Engineer: This site on SecB, the preprotein translocase subunit, mixes nonpolar side chains with charged groups and an exposed strand edge. How can a binder cover it without stranding polar atoms away from water?

The target is MEQIKNSEFKFLGYRISKIECIIEDNFGVMSEKINHKINIINNFDSKNSRFVEVVLDISVKTESNSFNFFLQIKGGFEGNSEMDDILFKKLSQQNAPAILFPFARSIITSYTAQANIPPIILPALNFSQSN

The starting minibinder is DDDDDFDDDAEFGDDGRFTLEFDSELDGDDGGARAILRQLTLVLIRFLRFVIREQRRLIREQRRRGRDTSELERYLRFFQRQYRDFREEYRALQ

A model of the two together, with the target as the first chain:
């Protein structure tokens, strides 16, 4: 990812604070509903008014609980000391989650790929015809 | 383009919390992981569309105030590139 090094709103990094996944043997056998829940919380620091911790929670579960997944990812962001307070809040609410969500999606992609049973492995070379 | 769910209707509460909850369908023929990844990619696409619209609004507001918008414009281009890339990935998960 290209870094925004001298920006007024800087991404400091992220960590995964929790990941849980339960996959039952009957997952994928029949049609069922999937519930998705995404929760974003901005924890603004009381001592540094230009620091925010953004917490992104992603929950995915099937109606039968044959698949139950939860991921919590936390990112740190810092705004320039001269940044307008309203602008800092808006960037914290919009840009920060948009930066974190692709990381969360990549983690879920990798995890679910490793957790698949062999019959789900698709022929990755469906363009053997290269057209 | 059919993902209007994250328009101006998306909001943060006064405590800085944002919650989105929705249901989708797992087709028994889809295979489990592919269906999950398709839906998560769709959520990301819709969220990026919302963020792109809000970024444009913020750029206009700052221009009217005579503020430099070059950083916001760099963010906009970054999110637009991500949006295009994830739309392509979503189509590949059909």
């Amino acid at each position: 990812m290209e870094q925004i090094k001298n920006s007024e709103f800087k991404f400091l990094g992220y960590r995964i604070s929790k990941i849980e996944c339960i996959i039952e043997d009957n997952f994928g056998v029949m049609s069922e509903k999937i519930n998705h829940k995404i929760n974003i919380i901005n924890n603004f620091d009381s001592k540094n008014s230009r620091f925010v911790e953004v917490v992104l929670d992603i929950s995915v579960k099937t109606e039968s609980n044959s698949f139950n997944f939860f991921l919590q990812i936390k990112g740190g962001f810092e705004g320039n000391s001269e940044m307008d307070d309203i602008l800092f809040k808006k960037l914290s609410q919009q840009n920060a989650p948009a930066i974190l969500f692709p990381f969360a999606r990549s983690i879920i992609t990798s995890y679910t790929a490793q957790a698949n049973i062999p019959p789900i492995i698709l022929p990755a070379l469906n363009f053997s015809q290269s057209n | 383009d059919d993902d209007d769910d994250f328009d101006d209707d998306a909001e943060f509460g006064d405590d800085g919390r944002f919650t989105l909850e929705f249901d989708s369908e797992l087709d028994g023929d889809d295979g489990g992981a592919r269906a999950i990844l398709r839906q998560l990619t769709l959520v990301l696409i819709r969220f990026l569309r919302f963020v792109i619209r809000e970024q444009r609004r913020l750029i206009r507001e700052q221009r009217r105030r005579g503020r430099d918008t070059s950083e916001l414009e760099r963010y906009l281009r970054f999110f637009q590139r991500q949006y295009r890339d994830f739309r392509e990935e979503y189509r590949a998960l059909q």

Analyst: Every structure and binding effect here comes from a model's assessment of the interface, not from measurement. I mark target residues as SecB's; the rest are the binder's. Each variant is built on the incumbent, the best design so far.

Engineer: Ser24 hydrogen-bonds to SecB's Ile34 and His36, and Glu25 grazes its Glu32 and Lys33. Where does Ser24Thr with Glu25Met land?

Analyst: On par in the prediction, so the start stays. Thr24 keeps those bonds and Met25 lies against SecB's Ser31 to Lys33, but losses elsewhere may offset that.

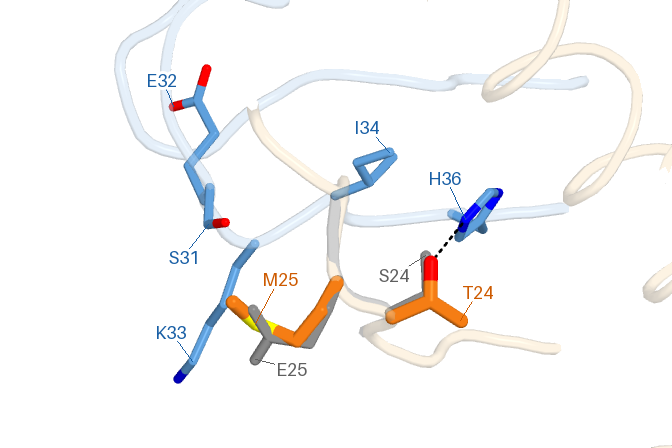
Ser24Thr and Glu25Met near SecB's Glu32 and His36, with old side chains gray, new ones orange and target residues blue. Only one of the repeated predictions is pictured each time, with dashes for its possible hydrogen bonds; the text follows the consensus of the predictions, so the two can differ.

Engineer: Asp85, in the second helix, has no lasting target contact. How does Asp85Glu alter the interaction?

Analyst: Predicted binding is unaltered, and the incumbent stays. The longer acid finds no partner either.

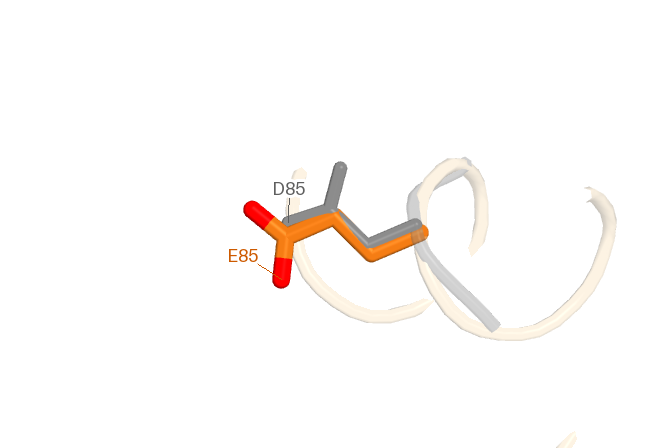
Asp85Glu, with no target residue close enough to draw.

Engineer: Leu44, in the first helix, meets SecB's Phe101, Pro102 and Arg105. Glu71, in the second, hydrogen-bonds to SecB's Ser7 and Glu8. True or false: Leu44Val with Glu71Lys weakens binding?

Analyst: True, as modelled. Lys71 forms a salt bridge with SecB's Glu8, but Val44 reaches only its Phe101. Lost packing may outweigh the better charge match.

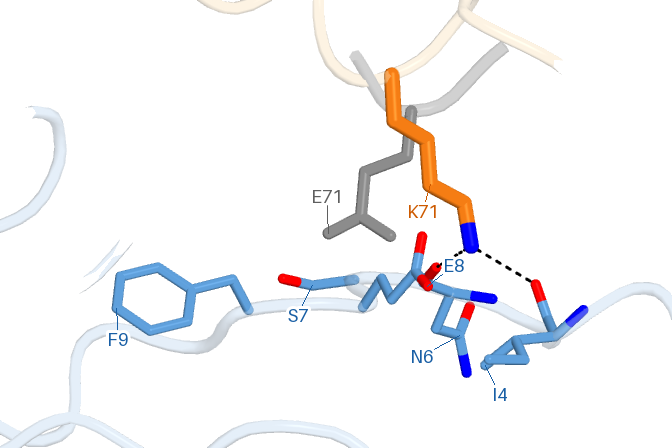
Glu71Lys beside SecB's Ser7 and Glu8.

Engineer: Loop residue Glu21 touches SecB's Asn35 and Lys37; Phe79, in the second helix, covers its Asn95 and Ala98. What's the likely effect of Glu21Asp with Phe79Gln?

Analyst: A predicted loss in binding. Each hydrogen-bonds to its neighboring SecB asparagine but gives up packing, so either could be responsible.

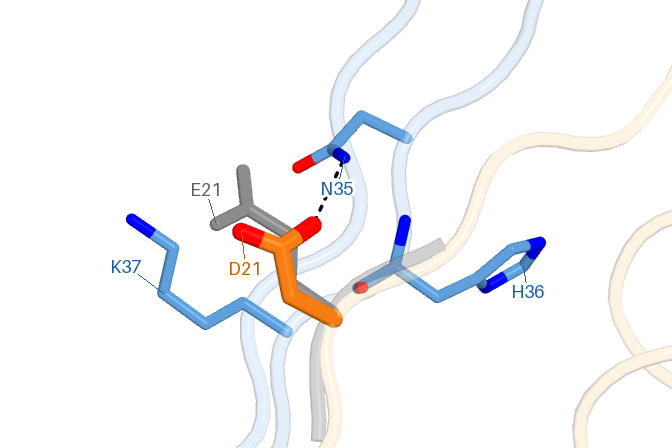
Glu21Asp beside SecB's Asn35 and Lys37.

Engineer: Where does Leu44Phe with Glu61Asp land, given Leu44's seat by SecB's Pro102 and Glu61's salt bridge to SecB's Lys90?

Analyst: Level with the incumbent in predicted binding, and it isn't kept. Phe44 trades SecB's Pro102 for its Ile58, and Asp61 loses the bridge. Gains and losses may cancel.

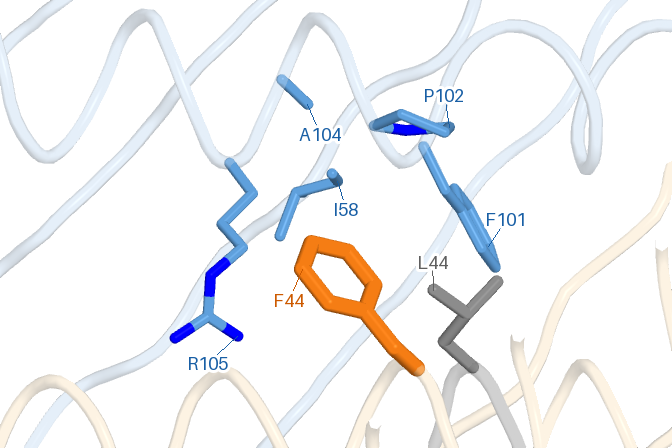
Leu44Phe among SecB's Ile58, Phe101 and Arg105.

Engineer: Gly16 pairs backbones with SecB's Asn42, Leu58 rests on its Leu87 and Lys90, and Arg65 has no steady partner. How do Gly16Thr, Leu58Trp and Arg65Tyr alter the interaction?

Analyst: The modelled interaction is diminished. Thr16 keeps the backbone bond and Tyr65 stays free, while Trp58 loses SecB's Lys90. The large ring may fit poorly, though it isn't isolated.

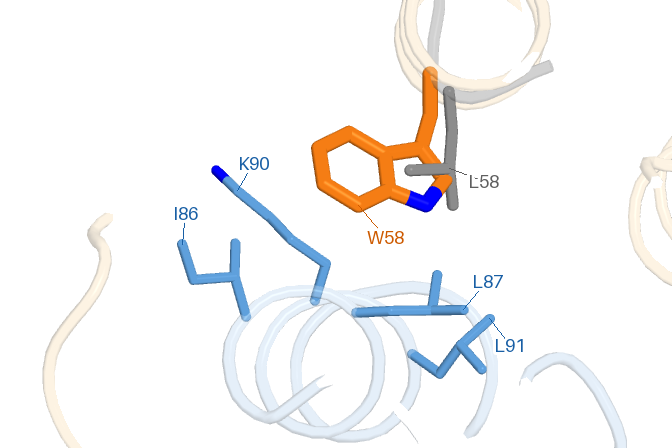
Leu58Trp beside SecB's Leu87 and Lys90.

Engineer: Thr19 touches SecB's Lys37 and Asn39, Ala33 brushes its Asn116, and Glu71 sits near its like-charged Glu8. True or false: Thr19Asn, Ala33Pro and Glu71Met weaken binding?

Analyst: False; predicted binding improves, and all three carry forward. Asn19 makes little contact, but Pro33, early in the first helix, meets SecB's Phe27 and Asn116, and Met71 meets its Ser7, Phe9 and Leu91. Added nonpolar contact and relieved repulsion could both contribute.

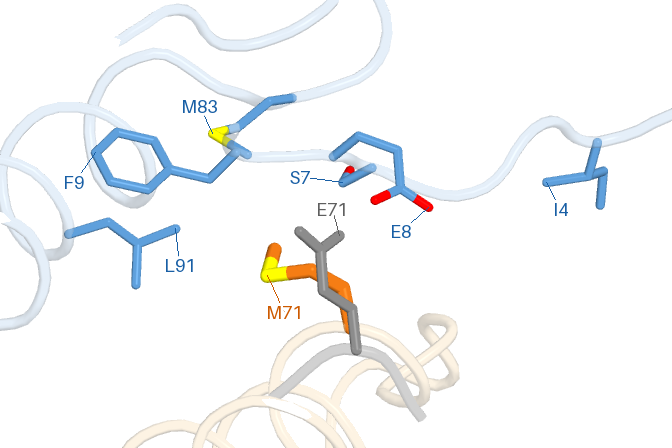
Glu71Met among SecB's Ser7, Phe9 and Leu91.

Engineer: Phe47 covers SecB's Pro97 and Ala98, Ser70 grazes its Asn6, and Phe79 covers its Asn95, Ala98 and Ile99. What's the likely effect of Phe47Glu, Ser70Asp and Phe79Val?

Analyst: A large predicted loss. The binder cannot be placed reliably, so its new contacts are unknown. Removing rings from a largely nonpolar patch while introducing charge is a plausible cause.

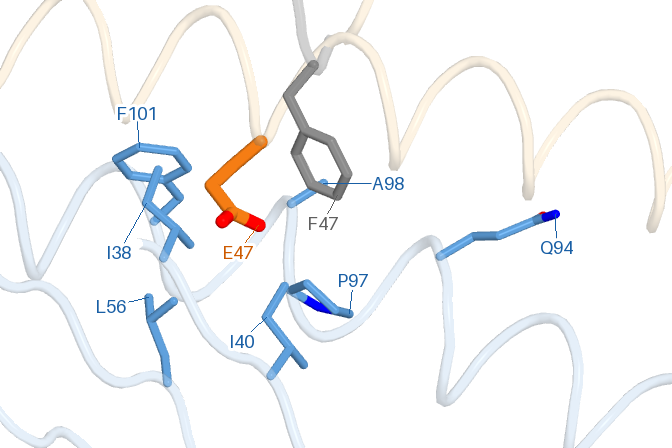
Phe47Glu, laid onto the earlier design's pose, near SecB's Pro97 and Ala98.

Engineer: Asp68, between the helices, skims SecB's Asn6, and Phe86 lies on its Pro102 and Arg105. Where does Asp68Asn with Phe86Pro land?

Analyst: Far below the incumbent, by prediction. Asn68 has no steady partner, and Pro86 retains only SecB's Arg105. Proline removes the ring and probably distorts the second helix.

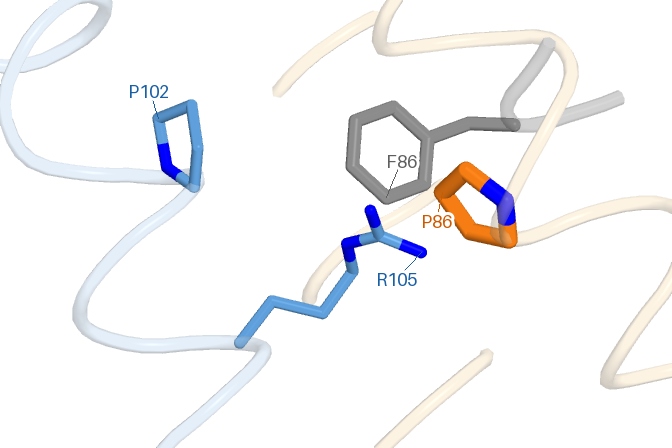
Phe86Pro beside SecB's Pro102 and Arg105.

Engineer: Loop residue Leu20 meets SecB's Ile38 through both packing and a backbone hydrogen bond. How does Leu20Asn alter the interaction?

Analyst: The computed interaction is enhanced, making this the incumbent. Asn20 lets go of the target, so its own contacts don't explain the gain. Pro33 gains SecB's Thr112, and Gln39 gains packing on its Ile34 and a bond to its His36. Perhaps loosening the loop lets the helix settle.

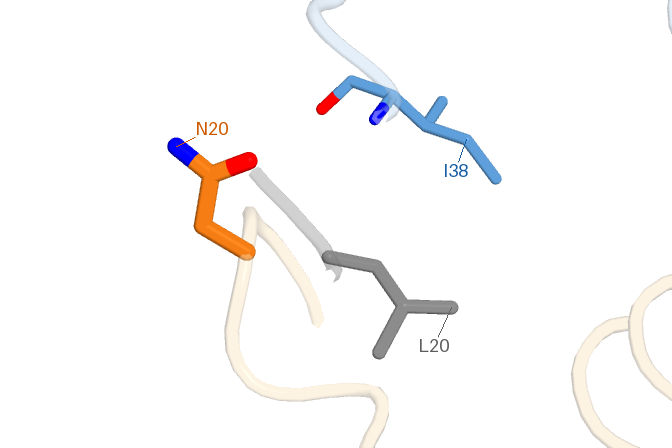
Leu20Asn beside SecB's Ile38.

Engineer: Tyr75 touches SecB's Ile4, Phe9 and Ile99, bonding to that phenylalanine's backbone; Glu89 forms a salt bridge with SecB's Arg105. True or false: Tyr75Arg with Glu89Leu weakens binding?

Analyst: True, and the predicted drop is large. Arg75 keeps the backbone bond and adds one to SecB's Asn95, but packs only against its Ile99. Leu89 forfeits the bridge. Both losses may matter.

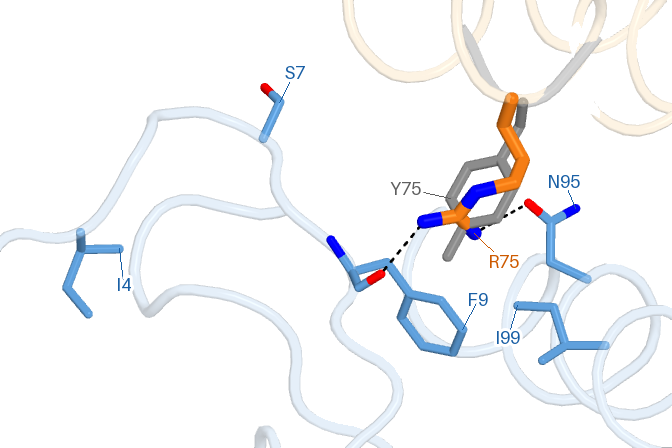
Tyr75Arg among SecB's Phe9, Asn95 and Ile99.

Engineer: In the first helix, Ile36 nestles among SecB's Phe27, Ile34, Val60 and Phe67, Leu40 meets its Arg105 and Ile108, and Leu58 its Leu87 and Lys90. What's the likely effect of Ile36Val, Leu40Tyr and Leu58Ser?

Analyst: A large loss in modelled binding. Val36 no longer reaches SecB's Val60, Tyr40 adds its His36 and Ile58, and Ser58 merely hydrogen-bonds to its Lys90. Lost packing, crowding at position 40, or both could explain it.

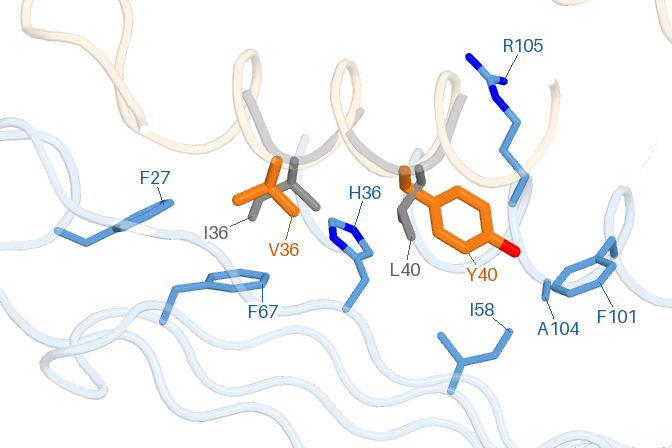
Ile36Val and Leu40Tyr near SecB's Phe27, His36 and Phe67.

Engineer: Leu37 touches SecB's Thr109, and Tyr75 still bonds to the backbone of SecB's Phe9. Where does Leu37Ala with Tyr75Phe land?

Analyst: Above the incumbent in predicted binding, so both are kept. Ala37 still touches SecB's Thr109, Phe75 covers its Phe9 and Ile99 without the bond, and Met71 gains its Met83. The hydroxyl and leucine's bulk seem dispensable, though neither replacement earns sole credit.

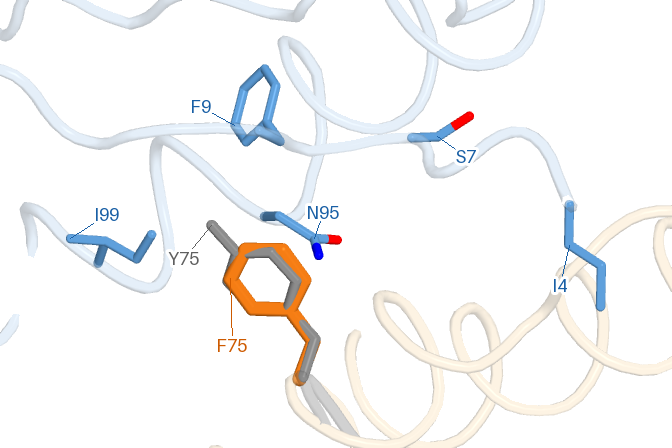
Tyr75Phe beside SecB's Phe9 and Ile99.

Engineer: Leu40 now sits against SecB's Val60 and Ile108. How does Leu40Phe alter the interaction?

Analyst: It is greatly diminished in the prediction. The ring adds SecB's Ile58, Phe101 and Arg105, but the binder's Pro33, Ala37 and Gln39 each lose contact. Extra bulk probably wedges the helix out of its seat, which also fits the tyrosine variant.

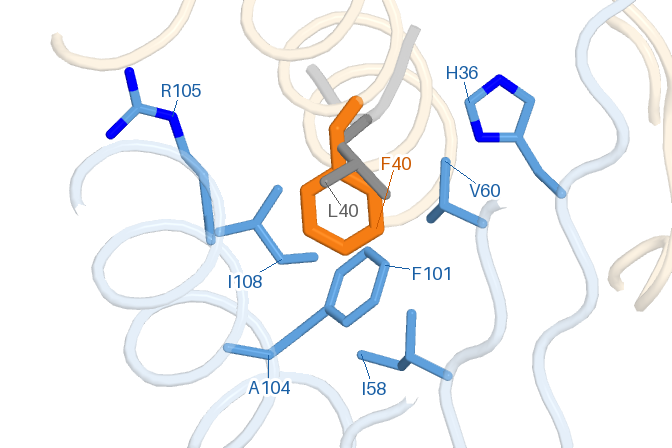
Leu40Phe among SecB's Ile58, Val60 and Ile108.

Engineer: Phe18 now has no steady partner, Gly31 grazes SecB's Gly28, and Ile36 fills its nonpolar cluster while reaching SecB's Thr112. True or false: Phe18Val, Gly31Leu and Ile36Met weaken binding?

Analyst: True, by a wide predicted margin. Val18 touches SecB's Ile40 and Leu31 its Gly28, but the binder shifts and Met36 only brushes SecB's Val60. Losing the isoleucine's fit is a likely cause.

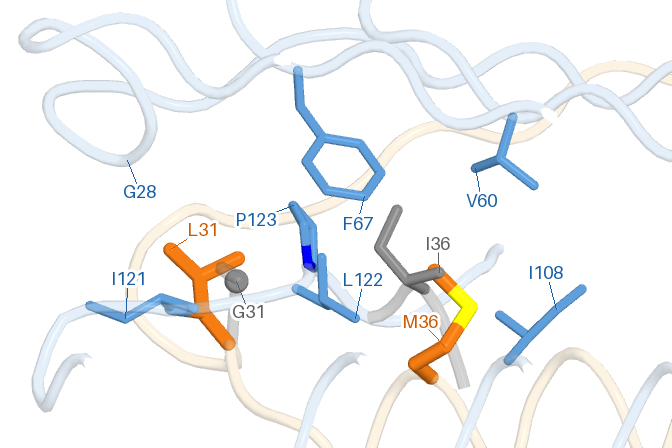
Ile36Met and Gly31Leu near SecB's Gly28, Val60 and Phe67.

Engineer: Arg60 and Asp85 lack steady target contacts, and Gly31 has only that glancing one. What's the likely effect of Gly31Leu, Arg60Ala and Asp85Glu?

Analyst: A loss is predicted. Ala60 and Glu85 stay free. Leu31 leans on SecB's Phe27 and Gly28, while Pro33 and Ile36 lose that ring, suggesting the leucine competes with them.

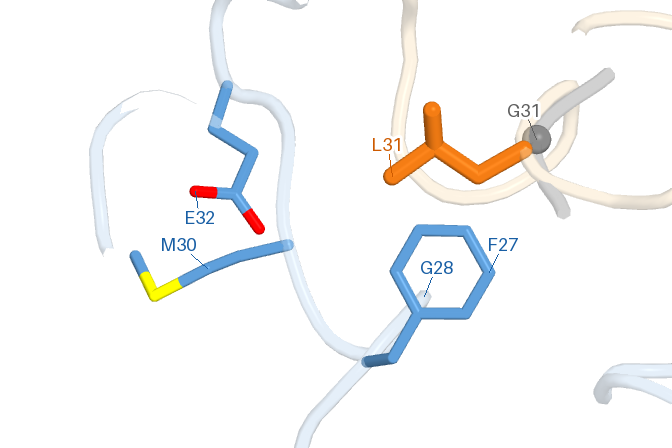
Gly31Leu beside SecB's Phe27 and Gly28.

Engineer: Where do Phe18Val and Ile36Met land by themselves, replacing the free loop ring and the nestled isoleucine?

Analyst: Far below the incumbent, as computed. The binder shifts again, with Val18 unengaged and Met36 over at SecB's Ile120. The damage therefore doesn't require Gly31Leu; methionine probably cannot reproduce isoleucine's branched shape, although Phe18Val remains a confounder.

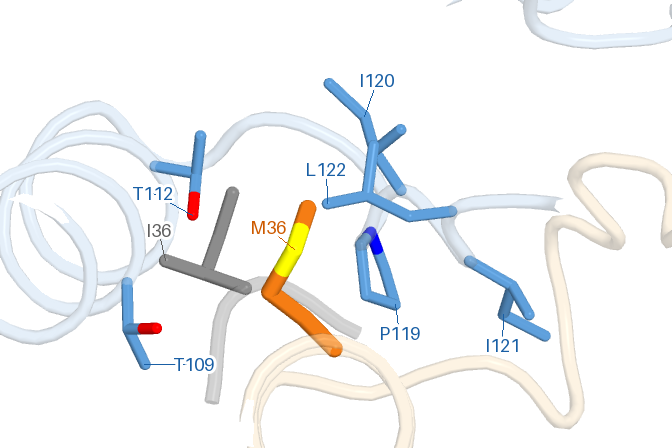
Ile36Met near SecB's Thr112 and Ile120, with the old binder laid onto the new pose.

Engineer: Pro33 touches SecB's Phe27, Thr112, Ala113 and Asn116; Gln62 skims its Asp84 and Leu87; Met71 spans its Ser7 to Phe9, Met83 and Leu91. How do Pro33Lys, Gln62Asn and Met71Phe alter the interaction?

Analyst: The predicted interaction weakens. Lys33 loses SecB's Phe27 and Asn116, Phe71 loses its Ser7 and Phe9, and Asn62 stays marginal. Arg74's salt bridge to SecB's Glu8 also goes. Poorer fit at either 33 or 71 could be responsible.

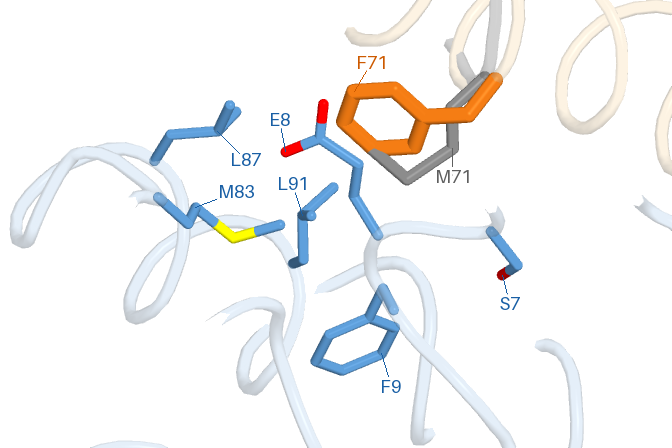
Met71Phe among SecB's Glu8, Met83 and Leu91.

Engineer: The binder's Gly28 is unengaged, Pro33 sits as before, and Thr41 hydrogen-bonds to SecB's Arg105. True or false: Gly28Ala, Pro33Ala and Thr41Val weaken binding?

Analyst: True, in the model. Ala28 picks up SecB's Met30 and Ser31, but Ala33 keeps only its Asn116, and Val41 touches the arginine without bonding. Those losses probably outweigh the loop's gain.

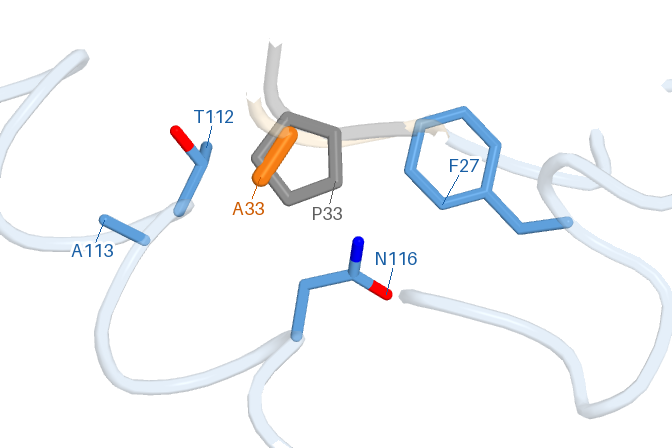
Pro33Ala near SecB's Phe27, Thr112 and Asn116.

Engineer: Which design is best overall?

Analyst: The one carrying Thr19Asn, Leu20Asn, Ala33Pro, Leu37Ala, Glu71Met and Tyr75Phe. It is predicted to bind far better than the start, with a confidently modelled interface.

Its sequence is DDDDDFDDDAEFGDDGRFNNEFDSELDGDDGGPRAIARQLTLVLIRFLRFVIREQRRLIREQRRRGRDTSMLERFLRFFQRQYRDFREEYRALQ

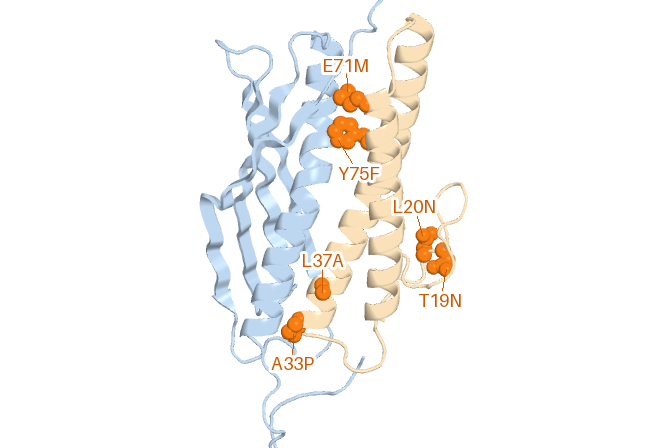
The final complex, with SecB pale blue, the binder pale orange and side chains that differ from the start as orange spheres.

Engineer: What does this target want from a binder?

Analyst: The predictions favor two closely fitted helices over a loop paired with SecB's strand edge. On the first, they favor compact Pro33 and branched Ile36 against SecB's Phe27, with leucine at 40 against its Val60 and Ile108; alanine suffices at 37. Leu44, Phe47 and Leu58 continue the nonpolar face. On the second, they favor flexible Met71 and aromatic rings at 75, 79 and 86.

The favored design also matches SecB's charges: Glu61 meets its Lys90, Arg74 its Glu8, and Thr41 and Glu89 its Arg105. Many of these preferences rest on combined replacements, so they are tentative. The predictions argue against aromatic bulk at 40, reshaping 36, crowding from 31, proline at 86, and trading the helices' contact rings for small or polar side chains.